Interviewer: The target is a polymer-forming cytoskeletal protein from a Phycisphaerae bacterium.

Target sequence: MKEVRDNINGDQVISEPYELWGKITGDVRVIEGAKFYMRGAIYGDLLVEFGGRVHIYGHVSGNLHVFRGAKVINSGVISGNATNDGGRLYIDRDGQVLGKVKTDKKGETTFEPKDEIPDEYK

Starting antibody Fv: VH: EVKLQESGAELVKPGASVKLSCKASGYTFTSYNMDWVKQRPGQGLEWIGNINPSSGNTNYNEKFKNKATLTVDTSSSTAYMQLSSLTSDDSAVYYCARLGESEENRPVFTYAFWGQGTSVTVSS VL: DIVMTQSQKFMSTSVGDRVSITCKASQNVFQFLSWYQQKPGKSPKPLIYWVSYRHTGVPDRFTGSRSGTDFTLTISNVQSEDLADYFCEQHGSFLPTFGAGTKLELK

The two are predicted to dock like this:
Amino acid sequence: MKEVRDNINGDQVISEPYELWGKITGDVRVIEGAKFYMRGAIYGDLLVEFGGRVHIYGHVSGNLHVFRGAKVINSGVISGNATNDGGRLYIDRDGQVLGKVKTDKKGETTFEPKDEIPDEYK
Amino acid sequence: EVKLQESGAELVKPGASVKLSCKASGYTFTSYNMDWVKQRPGQGLEWIGNINPSSGNTNYNEKFKNKATLTVDTSSSTAYMQLSSLTSDDSAVYYCARLGESEENRPVFTYAFWGQGTSVTVSS
Amino acid sequence: DIVMTQSQKFMSTSVGDRVSITCKASQNVFQFLSWYQQKPGKSPKPLIYWVSYRHTGVPDRFTGSRSGTDFTLTISNVQSEDLADYFCEQHGSFLPTFGAGTKLELK
């Protein structure tokens, strides 16, 4: 498992098992072969493409985009919108999306039972 | 027990350089960045930058990139900060600091471990 | 840069009182705000992270809250050992920035 504690400038593509503790300034694409544990911060958008798997614990300042064949668990904070275009998105009891949550193209979006996103962020 | 031991106070002349040290113990030195922070009386703390001891990679506050140079010596678990072309504005207490551990799967971007601080006085 | 403003430089209080120290961010920093305590001649000590979570060992009389870009550290039942400088820090962007501090003094 690659563990990254650096602060990184520029867009990144993650294609392998990867654990971020540091910060990325840029957009991040997670593709097939990746299992991404996002414990740090992304100052940009997070795009999870076919075969990508992500567990978000930290902060995504931009938007989250989940595509067909992707699986995402949000336990952290998405400051922008979360758009699920055909993938699987699970927002657990600790997870927050401060923008809108939108599901298209037969995506499956689940909120952990009895904990809902506050009305102000729906 | 995590401990950060900084070098002693410095009295220096304008235009000179000074190199401050921060010796770390109680944790794996190469597993955490070392951050440096400036504190002047009556003013807020200012983040100077950090260094990854494993890679040598640095990040600087733009304000300090022509003032401070961060290095490490991994064999002695020691981080260094050199301040160049000193002026009275550089008179301050300088801290090395390290981020705390994650708690309950929540990332903690708060400095939990601090050195004692090194006072730098620039006088003519 | 995101400017963190603590408009009150000093606050006078008495043991047992409730005091609130404020911090205003120039931009949205979301939940990514910490509070520190610093006693004279000492290094800063973390108190609060993610707006309202107490660091290990911090008494529950310290609480934090947020309204938009306005953040508040509240100390209930002030004790003499709480006399210190208090400052906020944001990490909602790449460059962390700090408030200038509020000194808590006894009357």

Designer: All structures and binding effects discussed here are computed, not measured.

Interviewer: Numbering the heavy chain (HC) and light chain (LC) each sequentially, what comes of HC Asn52→Ile, LC Phe32→Tyr and LC Ser93→Lys?

Designer: Predicted binding is sharply reduced. In the parent, HC Asn52 hydrogen-bonds to target Asp6, LC Phe32 lies against target His59 and Val77, and the LC Ser93 backbone bonds to target Tyr43. The variant has no reliable pose. Isoleucine lacks asparagine's bonding amide, but no single replacement can be blamed.

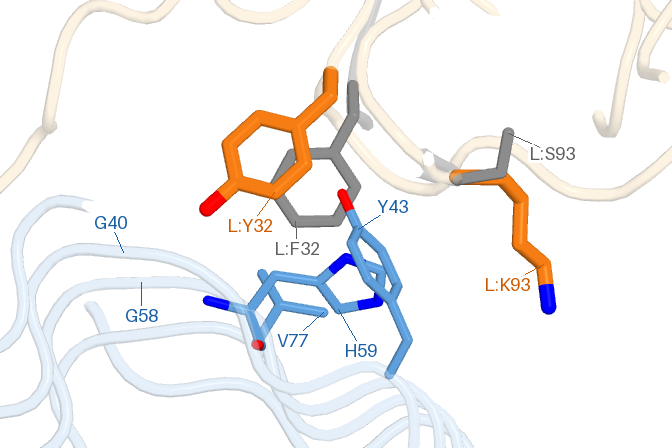
LC Phe32→Tyr and Ser93→Lys overlaid on the parent's pose near target Tyr43, His59 and Val77, with old side chains gray, new ones orange and target residues blue. Each close-up shows one of several predicted models, with close polar atoms joined by dashes; some don't hold up in repeat predictions, and the text doesn't count them.

Interviewer: What about HC Ser55→Arg, HC Phe109→Tyr and LC Phe32→His?

Designer: The modelled interface deteriorates badly. HC Ser55 only grazes target Asp6, whereas HC Phe109 rests on target Gly40. Both phenylalanines become more polar, which may weaken packing, but the placement is too uncertain to tell.

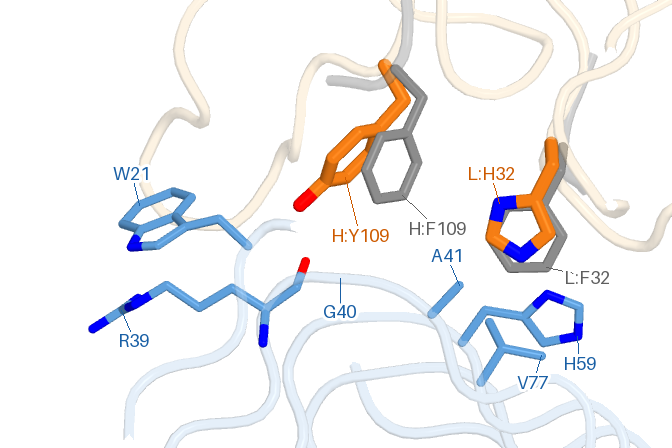
HC Phe109→Tyr and LC Phe32→His overlaid on the parent's pose near target Gly40, His59 and Val77.

Interviewer: And LC Gly92→Val alone?

Designer: It is expected to reduce affinity greatly, and no dependable pose emerges. This CDR-L3 glycine just brushes target Tyr43 and His59, but both its neighbors bond to that tyrosine through their backbones. A branched side chain probably crowds or reshapes the loop.

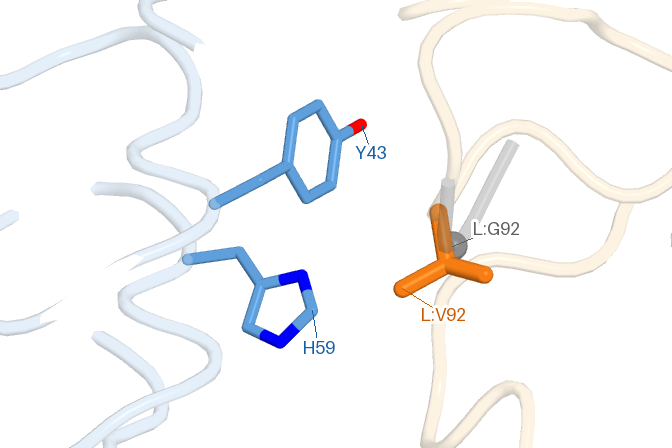
LC Gly92→Val overlaid on the parent's pose beside target Tyr43 and His59.

Interviewer: How does HC Phe109→Leu fare?

Designer: Predicted binding is severely reduced, leaving the docking uncertain. The CDR-H3 ring covers target Gly40, where the lack of a side chain exposes backbone. Leucine is also hydrophobic, so the flat shape seems to matter.

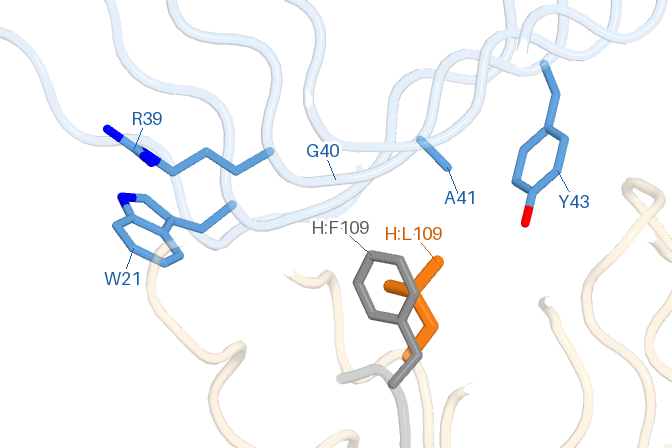
HC Phe109→Leu near target Trp21, Arg39 and Gly40.

Interviewer: What does LC Gln31→Pro do?

Designer: The modelled interface improves, and this becomes the parent. The CDR-L1 glutamine skims target Val77, Gln96 and Tyr121, while proline sits against target His59 and Val77. LC Phe30 gains a backbone bond to target His59 and contact with target Gln96, and LC His91 bonds to target Lys23, though LC Phe94 leaves target Tyr43. Proline may hold the loop in a better-fitting shape.

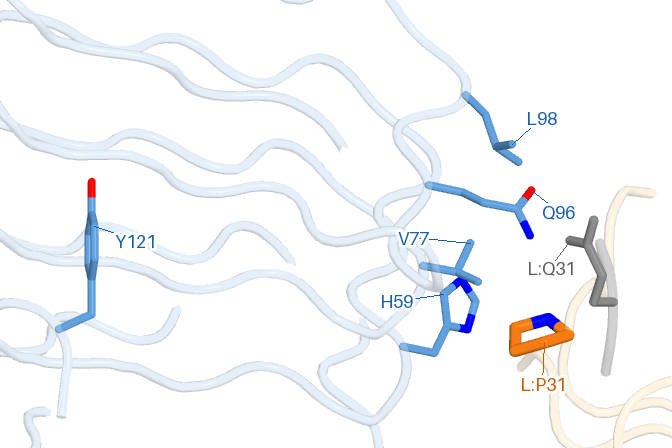
LC Gln31→Pro near target His59, Val77 and Gln96.

Interviewer: What happens with LC Phe30→Tyr?

Designer: Predicted binding is essentially unchanged, so the parent stays. The ring still touches target Val77 and Gln96 and gains a hydrogen bond to the latter. The backbone bond to target His59 goes, as does a salt bridge between HC Arg106 and target Asp94, so gains and losses may cancel.

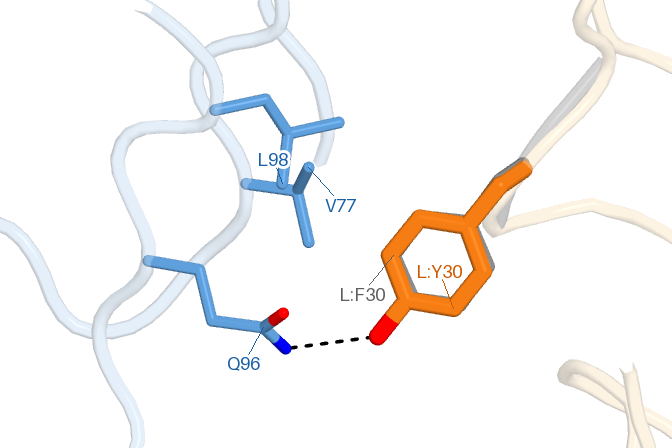
LC Phe30→Tyr beside target Val77, Gln96 and Leu98.

Interviewer: And LC Pro31→Thr, LC Phe32→His and LC Phe94→Tyr together?

Designer: The modelled interface holds about level, and none is kept. Threonine gives up proline's packing, histidine bonds to target His59, and tyrosine meets target Asn7 as phenylalanine does. CDR-H3 trades contacts with target Tyr57, Gly58 and Asp94 for ones with target Arg39 and Trp21.

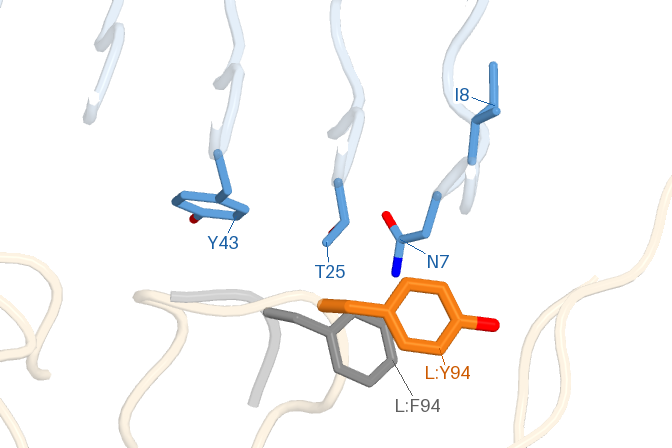
LC Phe94→Tyr near target Asn7, Thr25 and Tyr43.

Interviewer: What about LC Phe32→Tyr by itself?

Designer: It is expected to enhance affinity greatly, and it joins the parent. Phenylalanine lies against target Gly58 and His59. Tyrosine keeps the histidine contact and reaches target Gly40, hydrogen-bonding to its backbone. The hydroxyl probably anchors the ring there. This replacement also appears in the first variant, on a different parent, so a poor combination can conceal a useful change.

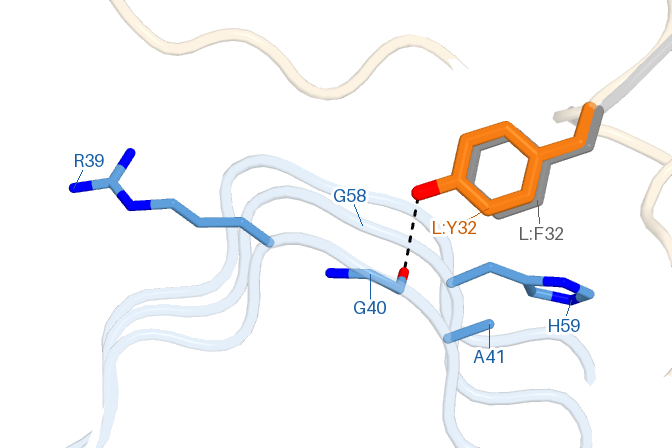
LC Phe32→Tyr among target Gly40, Gly58 and His59.

Interviewer: How does LC Phe94→Val compare?

Designer: Predicted binding is about the same, so the parent stands. Valine preserves the contact with target Asn7 and the backbone bond to target Lys23, and also touches target Tyr43. A large ring seems unnecessary here.

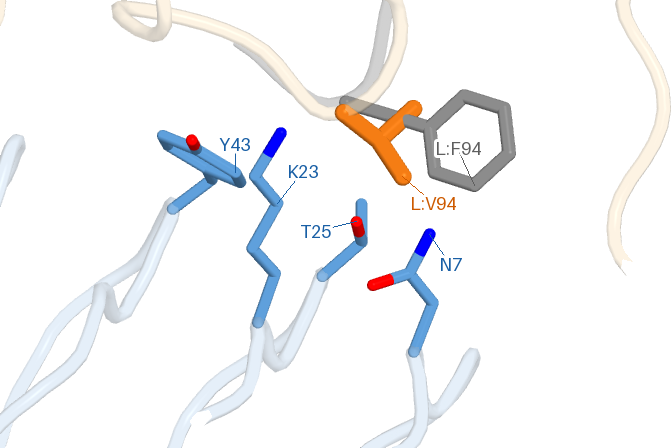
LC Phe94→Val beside target Asn7, Lys23 and Tyr43.

Interviewer: And HC Phe109→His?

Designer: The modelled interface deteriorates sharply, with no trustworthy pose. Phenylalanine now lies against target Lys23 as well as Gly40. Histidine is flat but smaller and more polar. Taken with leucine, this suggests the site needs both a broad ring and hydrophobicity.

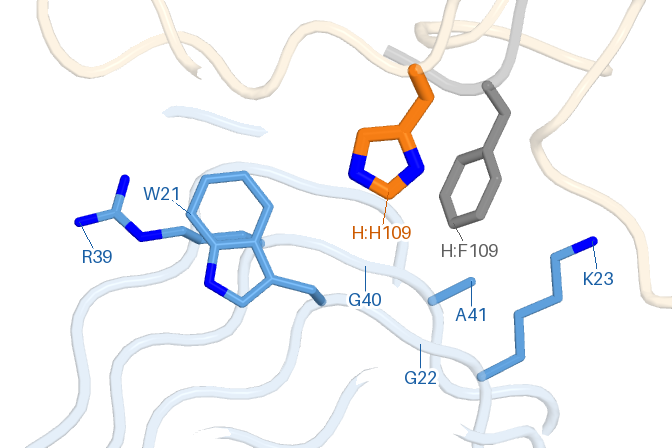
HC Phe109→His near target Trp21, Lys23 and Gly40.

Interviewer: What follows from HC Asn105→Ser, LC His91→Arg and LC Ser93→Met?

Designer: Together they are expected to reduce affinity drastically. In the parent, HC Asn105 makes a backbone bond to target Arg39, while LC His91 and Ser93 both bond to target Lys23 and Tyr43. The variant cannot be placed reliably. Arginine beside that lysine could be repelled, though this is not isolated.

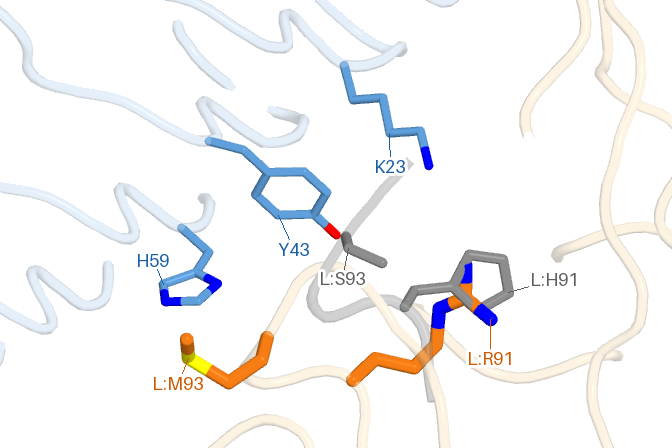
LC His91→Arg and Ser93→Met near target Lys23 and Tyr43.

Interviewer: What about HC Arg106→Tyr, HC Phe109→Tyr and LC Ser93→Arg?

Designer: Predicted binding is much reduced, despite new contacts. HC Arg106 hardly reaches target Asp94, whereas its replacement meets target Tyr57 and bonds to the target Ser75 backbone. HC Tyr109 adds a bond to the target Trp21 backbone. However, position 93 of the LC loses its bond to target Lys23, and LC Phe30 and Tyr32 lose theirs to target His59 and Gly40. Those losses may outweigh the gains.

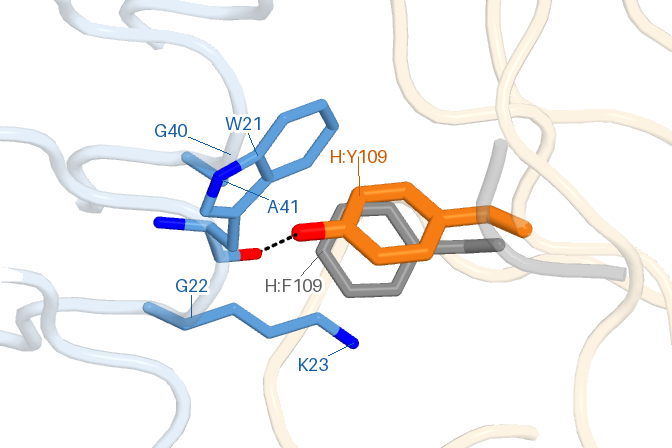
HC Phe109→Tyr near target Trp21, Lys23 and Gly40.

Interviewer: And HC Glu101→Asp, HC Val108→Thr and LC Phe94→Val?

Designer: Predicted binding is improved, and all three carry forward. Neither HC position touches the target consistently, before or after. LC Val94 contacts target Tyr43 instead of Asn7 and Lys23. HC Tyr32 gains contact with target Arg5, while LC Phe30 loses its backbone bond to target His59. Valine alone is neutral, so the HC replacements may contribute through loop shape, but the contacts offer no clear explanation.

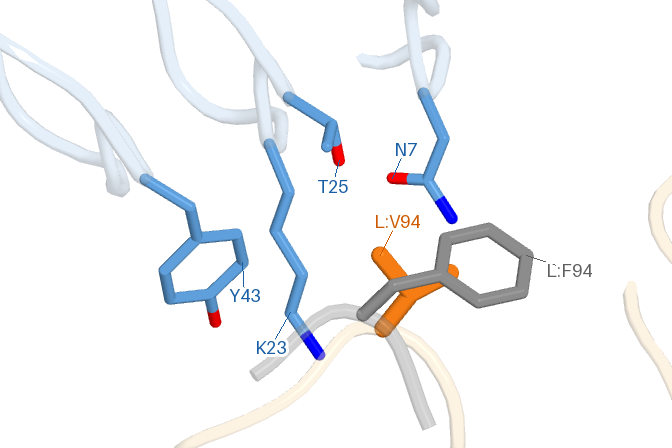
LC Phe94→Val near target Asn7, Thr25 and Tyr43.

Interviewer: How do LC Phe30→Tyr, LC Tyr32→Phe and LC Val51→Thr fare?

Designer: The modelled interface deteriorates. LC position 32 loses its bond to target Gly40, LC position 30 keeps target Leu98 but leaves Val77, and LC position 51 has no lasting contact either way. HC Phe109 and LC His91 also lose contacts with target Lys23. Removing the hydroxyl at 32 is a plausible cause, given its earlier benefit alone.

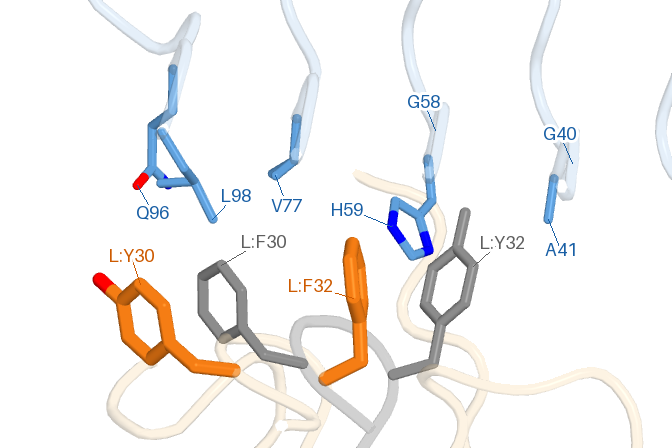
LC Tyr32→Phe and Phe30→Tyr near target Gly40, His59, Val77 and Leu98.

Interviewer: What about HC Asn57→Arg, LC Phe30→Met and LC Val94→Arg?

Designer: A large reduction in affinity is expected. HC Arg57 turns a hydrogen bond with target Asp6 into a salt bridge, and LC Arg94 adds bonds to target Asn9 and Thr25. But methionine abandons the ring's packing on target Val77 and Leu98. Exposed polar contacts compete with water and may not repay that loss.

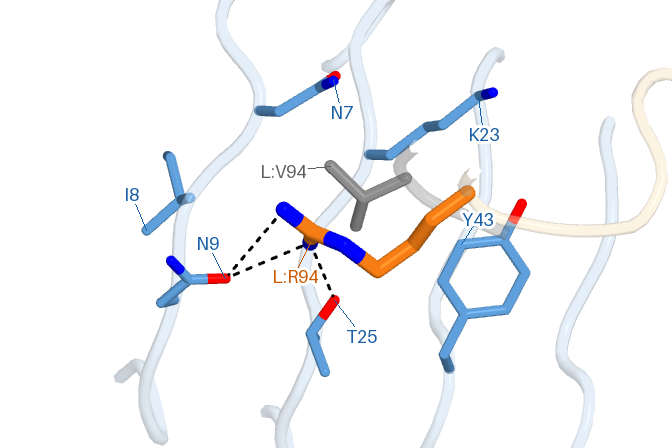
LC Val94→Arg near target Asn9, Thr25 and Tyr43.

Interviewer: And HC Asn57→Ser, LC Phe30→Leu and LC Gly92→Ser?

Designer: Predicted binding is heavily reduced, and the pose becomes uncertain. The variant shortens a partner of target Asp6, removes the ring over target Val77 and Leu98, and adds a side chain beside target Tyr43. Any of these could contribute.

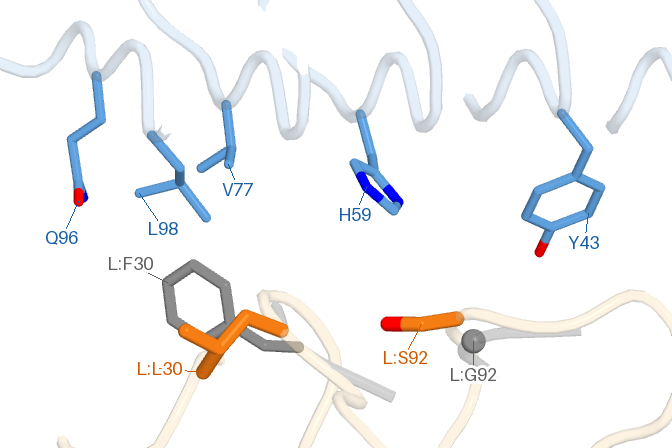
LC Phe30→Leu and Gly92→Ser near target Tyr43, Val77 and Leu98.

Interviewer: Which design comes out best?

Designer: The one carrying HC Glu101→Asp and Val108→Thr with LC Gln31→Pro, Phe32→Tyr and Phe94→Val. Its interface is confidently modelled, and predicted binding is greatly improved over the start.

Final sequence: VH: EVKLQESGAELVKPGASVKLSCKASGYTFTSYNMDWVKQRPGQGLEWIGNINPSSGNTNYNEKFKNKATLTVDTSSSTAYMQLSSLTSDDSAVYYCARLGDSEENRPTFTYAFWGQGTSVTVSS VL: DIVMTQSQKFMSTSVGDRVSITCKASQNVFPYLSWYQQKPGKSPKPLIYWVSYRHTGVPDRFTGSRSGTDFTLTISNVQSEDLADYFCEQHGSVLPTFGAGTKLELK

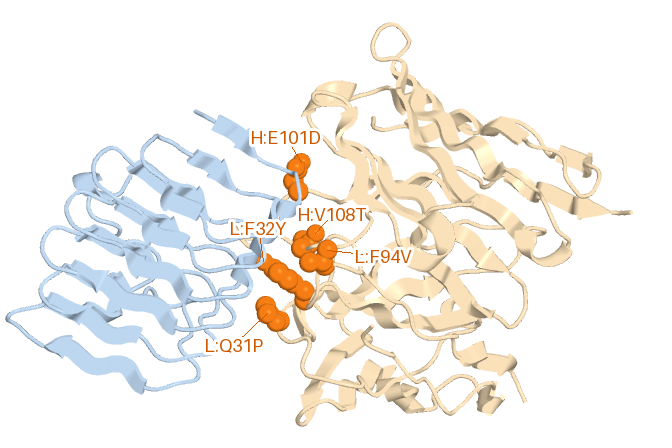
The whole final complex, with the target pale blue, the binder pale orange and side chains that differ from the start as orange spheres.

Interviewer: What does this target want from a binder?

Designer: The predictions favor LC Tyr32 bonding to the target Gly40 backbone, LC Pro31 against target His59 and Val77, and HC Phe109 over target Gly40 and Lys23. They favor keeping LC Gly92 between LC His91 and Ser93, which engage target Lys23 and Tyr43. LC position 30 accepts phenylalanine or tyrosine, and LC position 94 tolerates valine as well as a ring.

The retained HC contacts are largely polar: Ser31 and Asn33 with target Arg5, Asn52 and Asn57 with target Asp6, and Arg106 with target Asp94. Single replacements do not establish their individual worth.

The predictions argue against leucine or histidine at HC 109 and valine at LC 92. Less directly, since the evidence comes from combinations, they discourage removing the ring at LC 30 or putting long, positively charged side chains into CDR-L3.